# Changing a minibinder against a UPF0033 protein

The target was a UPF0033 domain-containing protein from the Asgard group.

Target sequence: MKMTGEKAVIAKELDCMGWECYQINLSLRIEVKTIHPGEILKFVTDNPKADEKIFKWCQTNKQELFLSDFKNGKYYYYIKRLS

Starting binder: PNFEELLEEFLREFQARMEEMEEEKPSDDEAIDEVLERTFREFAREKSEPGERELLARIYRLIFL

Modelled complex:
Amino acid sequence: MKMTGEKAVIAKELDCMGWECYQINLSLRIEVKTIHPGEILKFVTDNPKADEKIFKWCQTNKQELFLSDFKNGKYYYYIKRLS
Amino acid sequence: PNFEELLEEFLREFQARMEEMEEEKPSDDEAIDEVLERTFREFAREKSEPGERELLARIYRLIFL
């Protein structure tokens, strides 16, 4: 039986609560390279500037912002490594 | 030192530099890049052991490329 519609695999999850933008930026550039292409780096933060910065970061670094969510004051990002 | 030890040392230097700033820390990607590149350049100048040059190149590729 062939598997159709393969689910995205979350290879790493980072807790970035309380982090400033520079800390998140640095962690993303390092950690995205520690997972395989096609895998997801998930992280959570309470930094209200995250939406703008993460969207731009993904565009600049040619990665995919697979999913984002905001719940209970927390921002959740799922970044799929493309390269 | 091995790669991970040298990388951790660089990251500590960058973090310390950011914590010493009197002004609001950069939040823009380009400004963060500028501080990272300057920190790396100064950090690399202080490393002279034969094996360190190759490790520094690996750190550069990880952080900037």

Every structure and every shift in binding described here came from prediction, not measurement.

## 1. K25L

We began with K25L, and the result was a predicted loss. In the binder's loop, Lys25 had rested against the target's Glu20 and Tyr22. Leucine found no lasting partner, and binder Gln15 also stopped leaning on Tyr22, so poorer coverage of that ring may have been the cost.

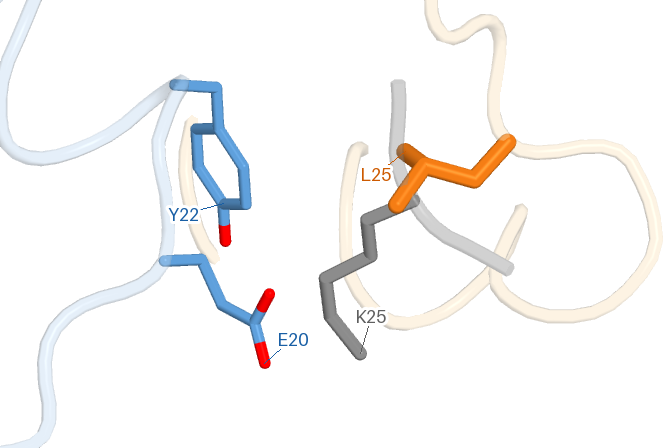
K25L near target Glu20 and Tyr22, with the old side chain gray, the new one orange and target residues blue. Throughout, dashed lines are the polar contacts of just the one model drawn; the text counts only contacts that most of the models share.

## 2. L36M

L36M, in helix 2, was predicted to impair binding severely. Methionine met the same target residues as leucine, Leu26 and Arg29, but binder Gln15 lost its hydrogen bond to target Tyr22, and binder Glu24 its salt bridge to target Lys49. Perhaps branched leucine seated the helix better.

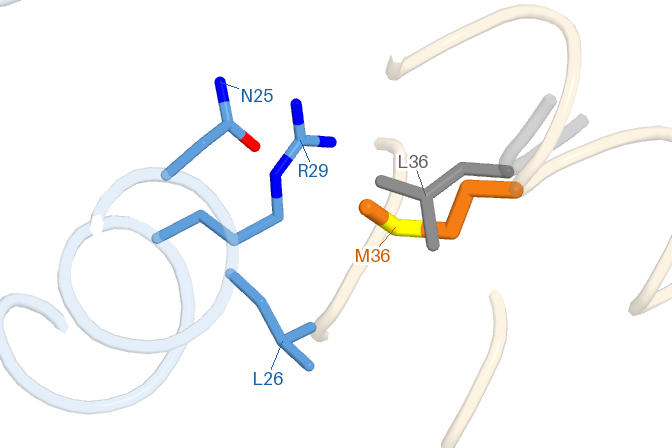
L36M beside target Asn25, Leu26 and Arg29.

## 3. S27Q and I32L

Pairing S27Q with I32L left predicted binding about level, and the starting design remained the current lead. Loop residue 27 traded contact with target Cys21 for a backbone hydrogen bond to target Lys53. In helix 2, leucine preserved isoleucine's contacts with target Tyr22 and Asn25.

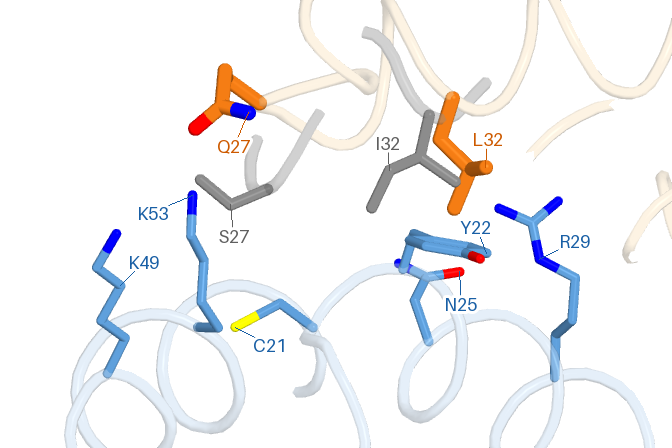
S27Q and I32L with target Cys21, Tyr22, Asn25 and Lys53.

## 4. K25R, D28Y, L36R and L65F

Together, K25R, D28Y, L36R and L65F produced a large predicted loss. The variant could not be placed reliably, so its contacts were unknown. Removing binder Asp28's salt bridge to target Lys56 may have hurt, as may putting a charge beside target Leu26, but neither was tested alone.

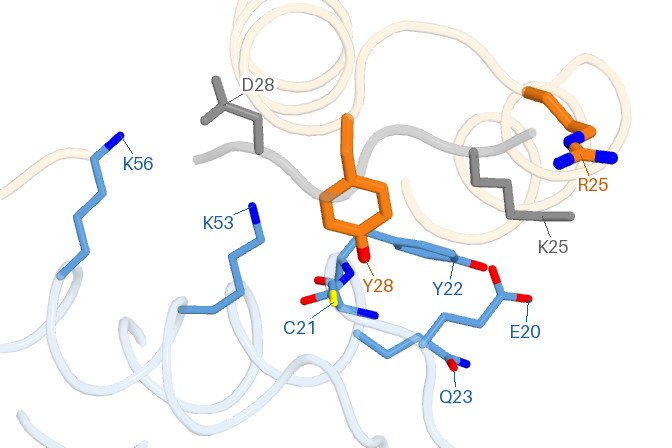
D28Y and K25R laid onto the earlier design's pose, near target Glu20, Tyr22 and Lys56.

## 5. I32S and L62E

I32S with L62E was predicted to impair binding greatly, and no dependable arrangement emerged. Binder Ile32 had covered target Tyr22 and Asn25, while Leu62, in helix 3, had lain against target Ile30 and Lys33. Polar replacements plausibly gave up the benefit of burying hydrocarbon there.

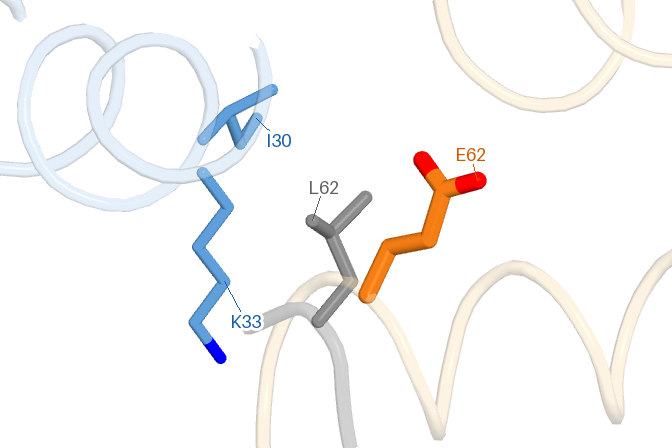
L62E beside target Ile30 and Lys33.

## 6. S27A

A predicted loss followed the loop change S27A. Serine had sat against target Cys21, whereas alanine only grazed target Lys53. Binder Asp29 gained a salt bridge to that lysine, but this apparently did not offset the binder's Gln15 and Glu24 letting go of target Tyr22 and Lys49.

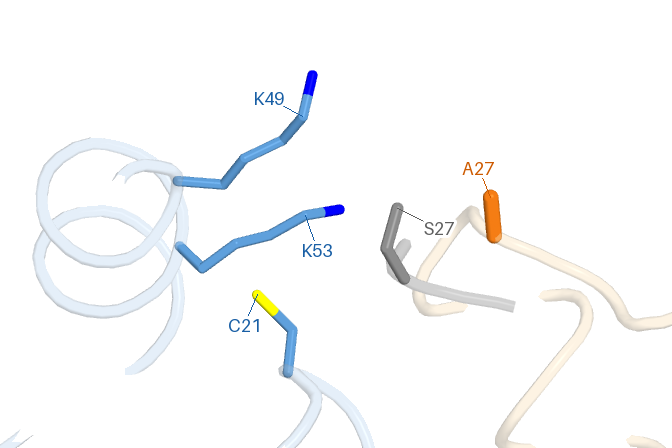
S27A among target Cys21, Lys49 and Lys53.

## 7. D29M and I32M

In helix 2, D29M and I32M gave a steep predicted loss. Met32 kept isoleucine's partners, but Met29 merely rested on target Asn25, where aspartate had made a hydrogen bond. The binder's Gln15 and Glu24 again lost their partners, so the damage may have extended beyond the changed sites.

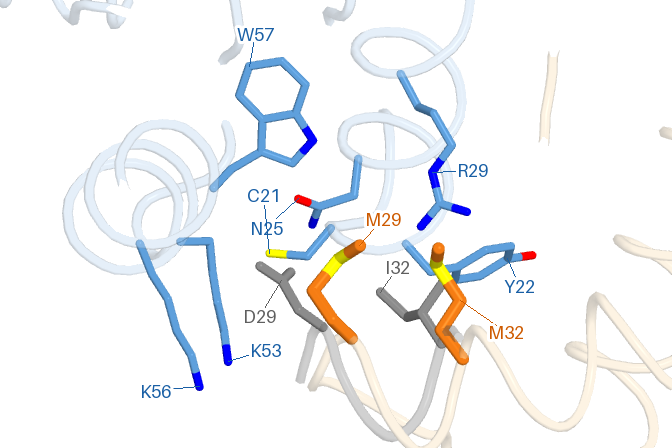
D29M and I32M near target Tyr22 and Asn25.

## 8. I63Y

I63Y, in helix 3, was predicted to impair binding sharply. Isoleucine had nestled against target Ile30, with a backbone hydrogen bond to target Arg29. The variant had no trustworthy placement, so we could only infer that tyrosine was too bulky.

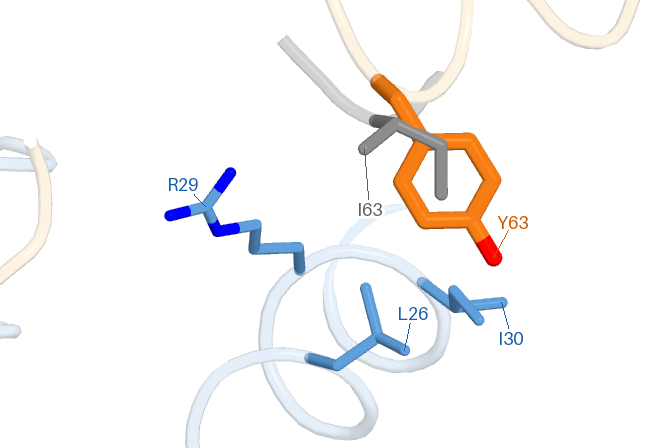
I63Y with target Leu26, Arg29 and Ile30.

## 9. D29E

D29E brought a predicted gain and became the current lead. This helix 2 residue kept its charge but switched its hydrogen bond from the target's Asn25 to its Asn61. Glutamate is one carbon longer than aspartate, and that reach probably gave it a better choice of polar partners.

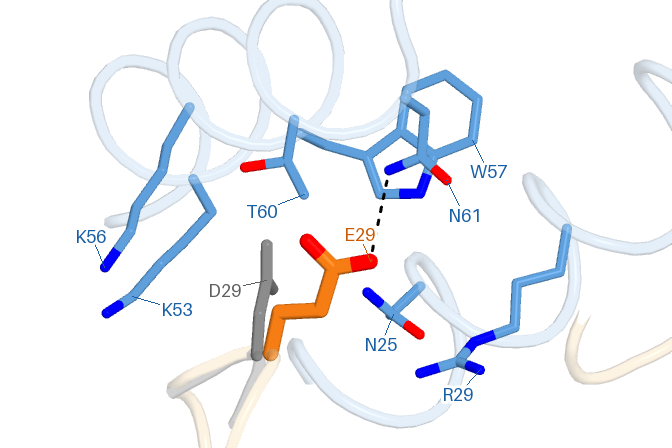
D29E among target Asn25, Arg29 and Asn61.

## 10. Q15T and F64Q

On the new lead, Q15T and F64Q were predicted to impair binding. In helix 1, Gln15 had lain against target Tyr22 and hydrogen-bonded to it; the shorter threonine hardly reached it. Gln64, in helix 3, added a backbone hydrogen bond to target Lys33, seemingly too little compensation.

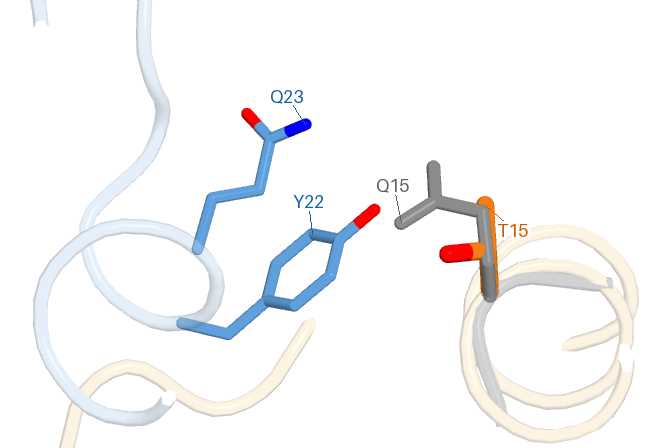
Q15T beside target Tyr22 and Gln23.

## 11. D28E and E30Y

The variant with D28E and E30Y suffered a large predicted loss, and its position on the target was uncertain. In the current lead, Asp28 and Glu30 formed salt bridges with target Lys53 and Lys56, respectively. Lengthening one acid and removing the other may have spoiled the match to this positive patch.

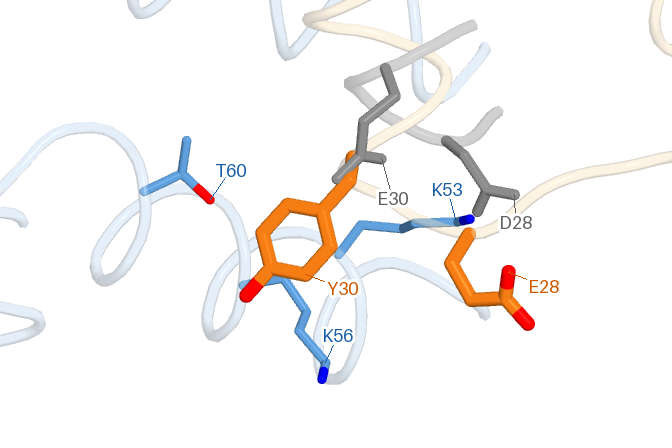
D28E and E30Y near target Lys53, Lys56 and Thr60.

## 12. Q15A and I32V

Q15A and I32V led to a heavy predicted loss. Alanine lost hold of target Tyr22, while valine kept that ring but no longer reached target Asn25. Contacts made by the binder's Ser27, Asp28 and Glu29 disappeared too, suggesting that the smaller side chains loosened the surrounding interface.

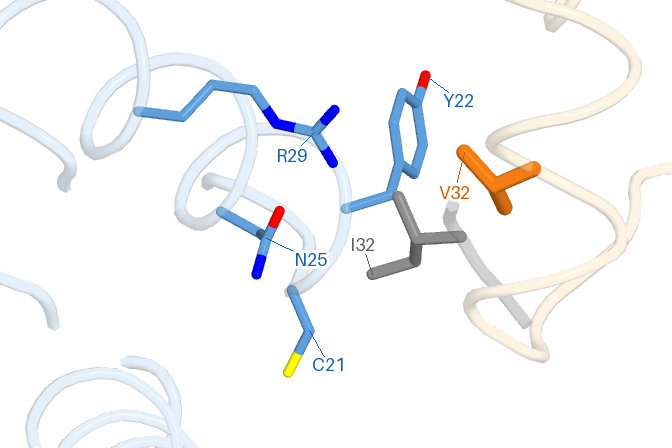
I32V with target Cys21, Tyr22, Asn25 and Arg29.

## 13. L11T, Q15Y, S27D and I63V

Combining L11T, Q15Y, S27D and I63V was predicted to improve binding, and all were carried forward. In the binder's loop, Asp27 kept contact with target Cys21 and formed salt bridges to target Lys49 and Lys53, as neighboring Asp28 released the latter. In helix 1, Tyr15 lay against target Tyr22 and Gln23.

Binder Thr11 retained target Leu26, which binder Val63 now met too. Both left target Ile30, and binder Leu7 covered it instead. Meanwhile, binder Glu29 moved its hydrogen bond to target Asn25. The added charge pairing and aromatic surface were plausible contributors, but no single change could be credited.

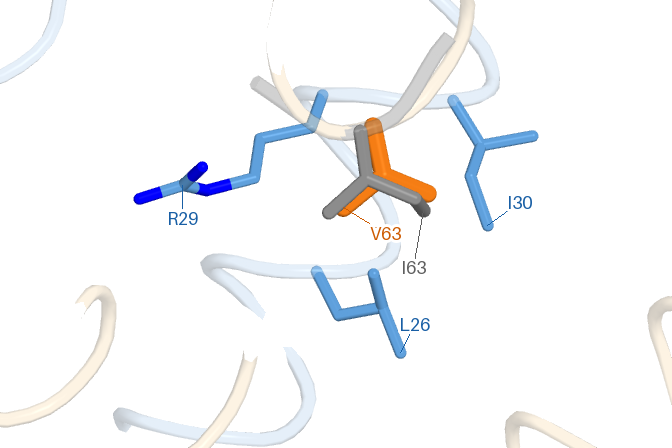
I63V beside target Leu26, Arg29 and Ile30.

## 14. K25P and A31G

With K25P and A31G came a predicted gain, making this variant the current lead. Proline touched target Tyr22 as lysine had, and residue 31, in helix 2, had no persistent target partner before or after. The contacts did not explain the gain, though proline may have stiffened the loop.

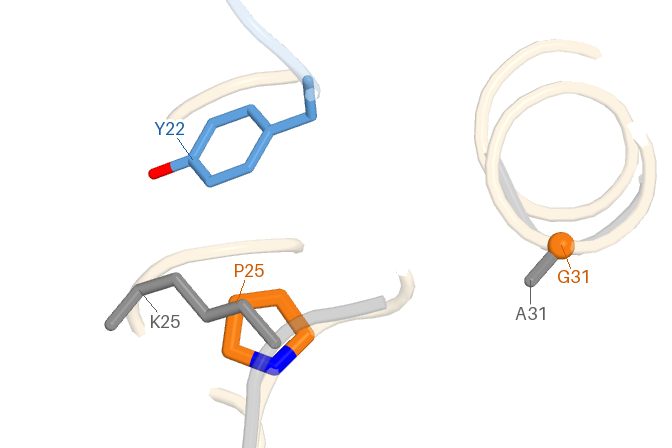
K25P and A31G with target Tyr22.

## 15. L65G

L65G made no appreciable difference to predicted binding and was not kept. The binder's terminal leucine had only brushed target Lys33, and glycine made a backbone hydrogen bond to it. The side chain apparently contributed little.

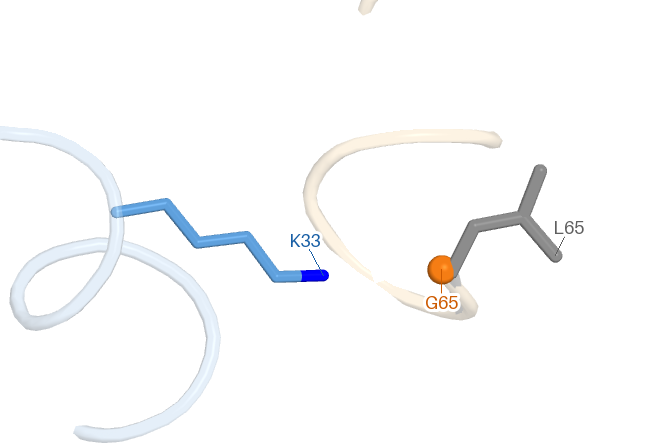
L65G beside target Lys33.

## 16. F14V, M18F, D27E and I32H

F14V, M18F, D27E and I32H were together predicted to impair binding badly. In helix 1, Val14 lost target Tyr22, although Phe18 still met it. Binder Glu27 kept the salt bridge to the target's Lys49 but abandoned its Cys21 and Lys53. These losses probably outweighed a new hydrogen bond from binder His32 to target Asn25.

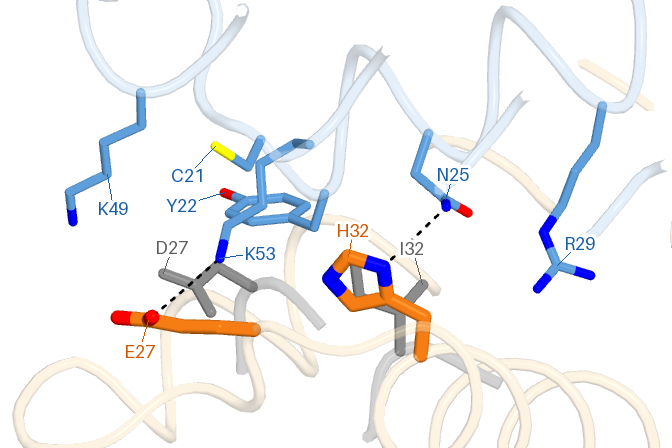
I32H and D27E near target Tyr22, Asn25, Lys49 and Lys53.

## 17. M18I, E24D, D33F and L62F

For M18I, E24D, D33F and L62F, the outcome was a predicted loss. The binder's Ile18 and Phe62 preserved the earlier contacts. However, its shorter Asp24 lost the salt bridge to target Lys49, and its uncharged Phe33 lost the one to target Arg29. Broken charge pairing seemed the likeliest cause.

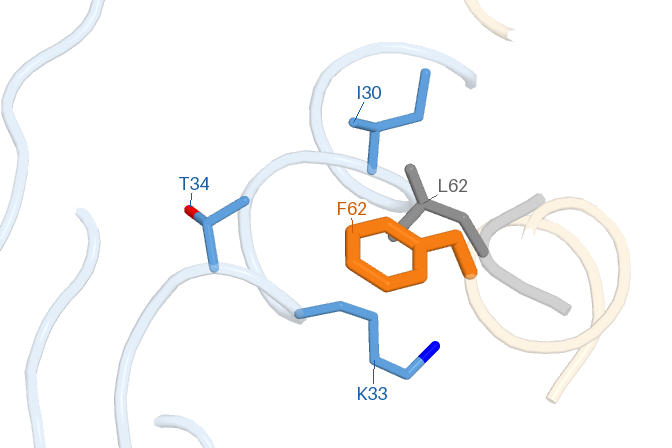
L62F with target Ile30, Lys33 and Thr34.

## 18. L36N

L36N caused a large predicted loss. Asparagine hydrogen-bonded to target Asn25 and the backbone of target Tyr22, but the binder shifted. Its Thr11 left target Leu26, and its Tyr15 moved from target Tyr22 and Gln23 to target Trp19. Since methionine had also fared poorly here, leucine's shape probably mattered along with its hydrophobicity.

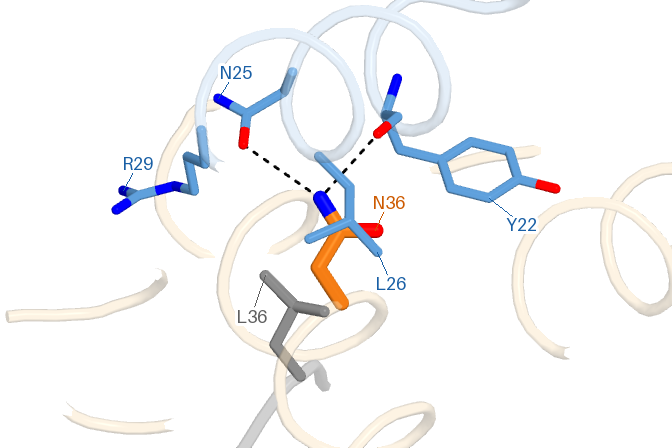
L36N among target Tyr22, Asn25, Leu26 and Arg29.

## What the predictions favored

The best design was variant 14, carrying L11T, Q15Y, K25P, S27D, D29E, A31G and I63V. It showed a large predicted gain over the start, with a confidently modelled interface.

Final binder: PNFEELLEEFTREFYARMEEMEEEPPDDEEGIDEVLERTFREFAREKSEPGERELLARIYRLVFL

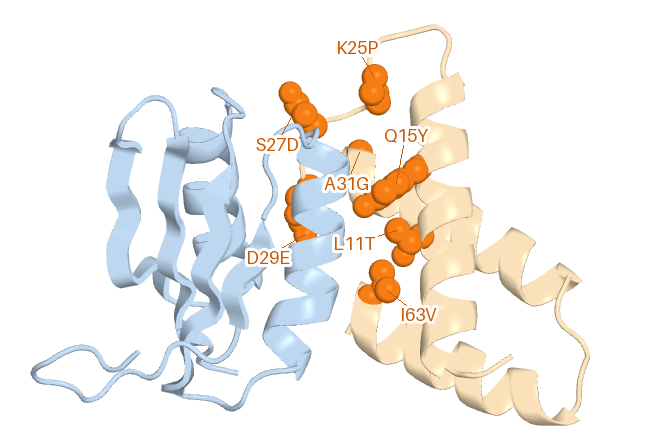
The whole final complex, with the target pale blue, the binder pale orange and side chains that differ from the start as orange spheres.

The predictions favored a largely hydrophobic cover over the target's Tyr22, Leu26 and Ile30. The binder's Phe14, Tyr15, Met18, Pro25 and Ile32 surrounded the tyrosine, while its Leu7, Thr11, Leu36, Leu62 and Val63 covered the aliphatic patch. Leucine was preferred at binder position 36, and a compact, branched side chain at 63.

Around that core, they favored acids with suitable reach: binder Glu24 and Asp27 for target Lys49 and Lys53, and binder Glu29 and Asp33 for target Arg29, with Glu29 also hydrogen-bonding to target Asn25.

On the binder, they argued against leucine at 25, alanine at 27, methionine or asparagine at 36, and tyrosine at 63. Less directly, combined changes warned against uncovering target Tyr22, making binder positions 32 and 62 polar, or removing the acids that faced the target's positive charges.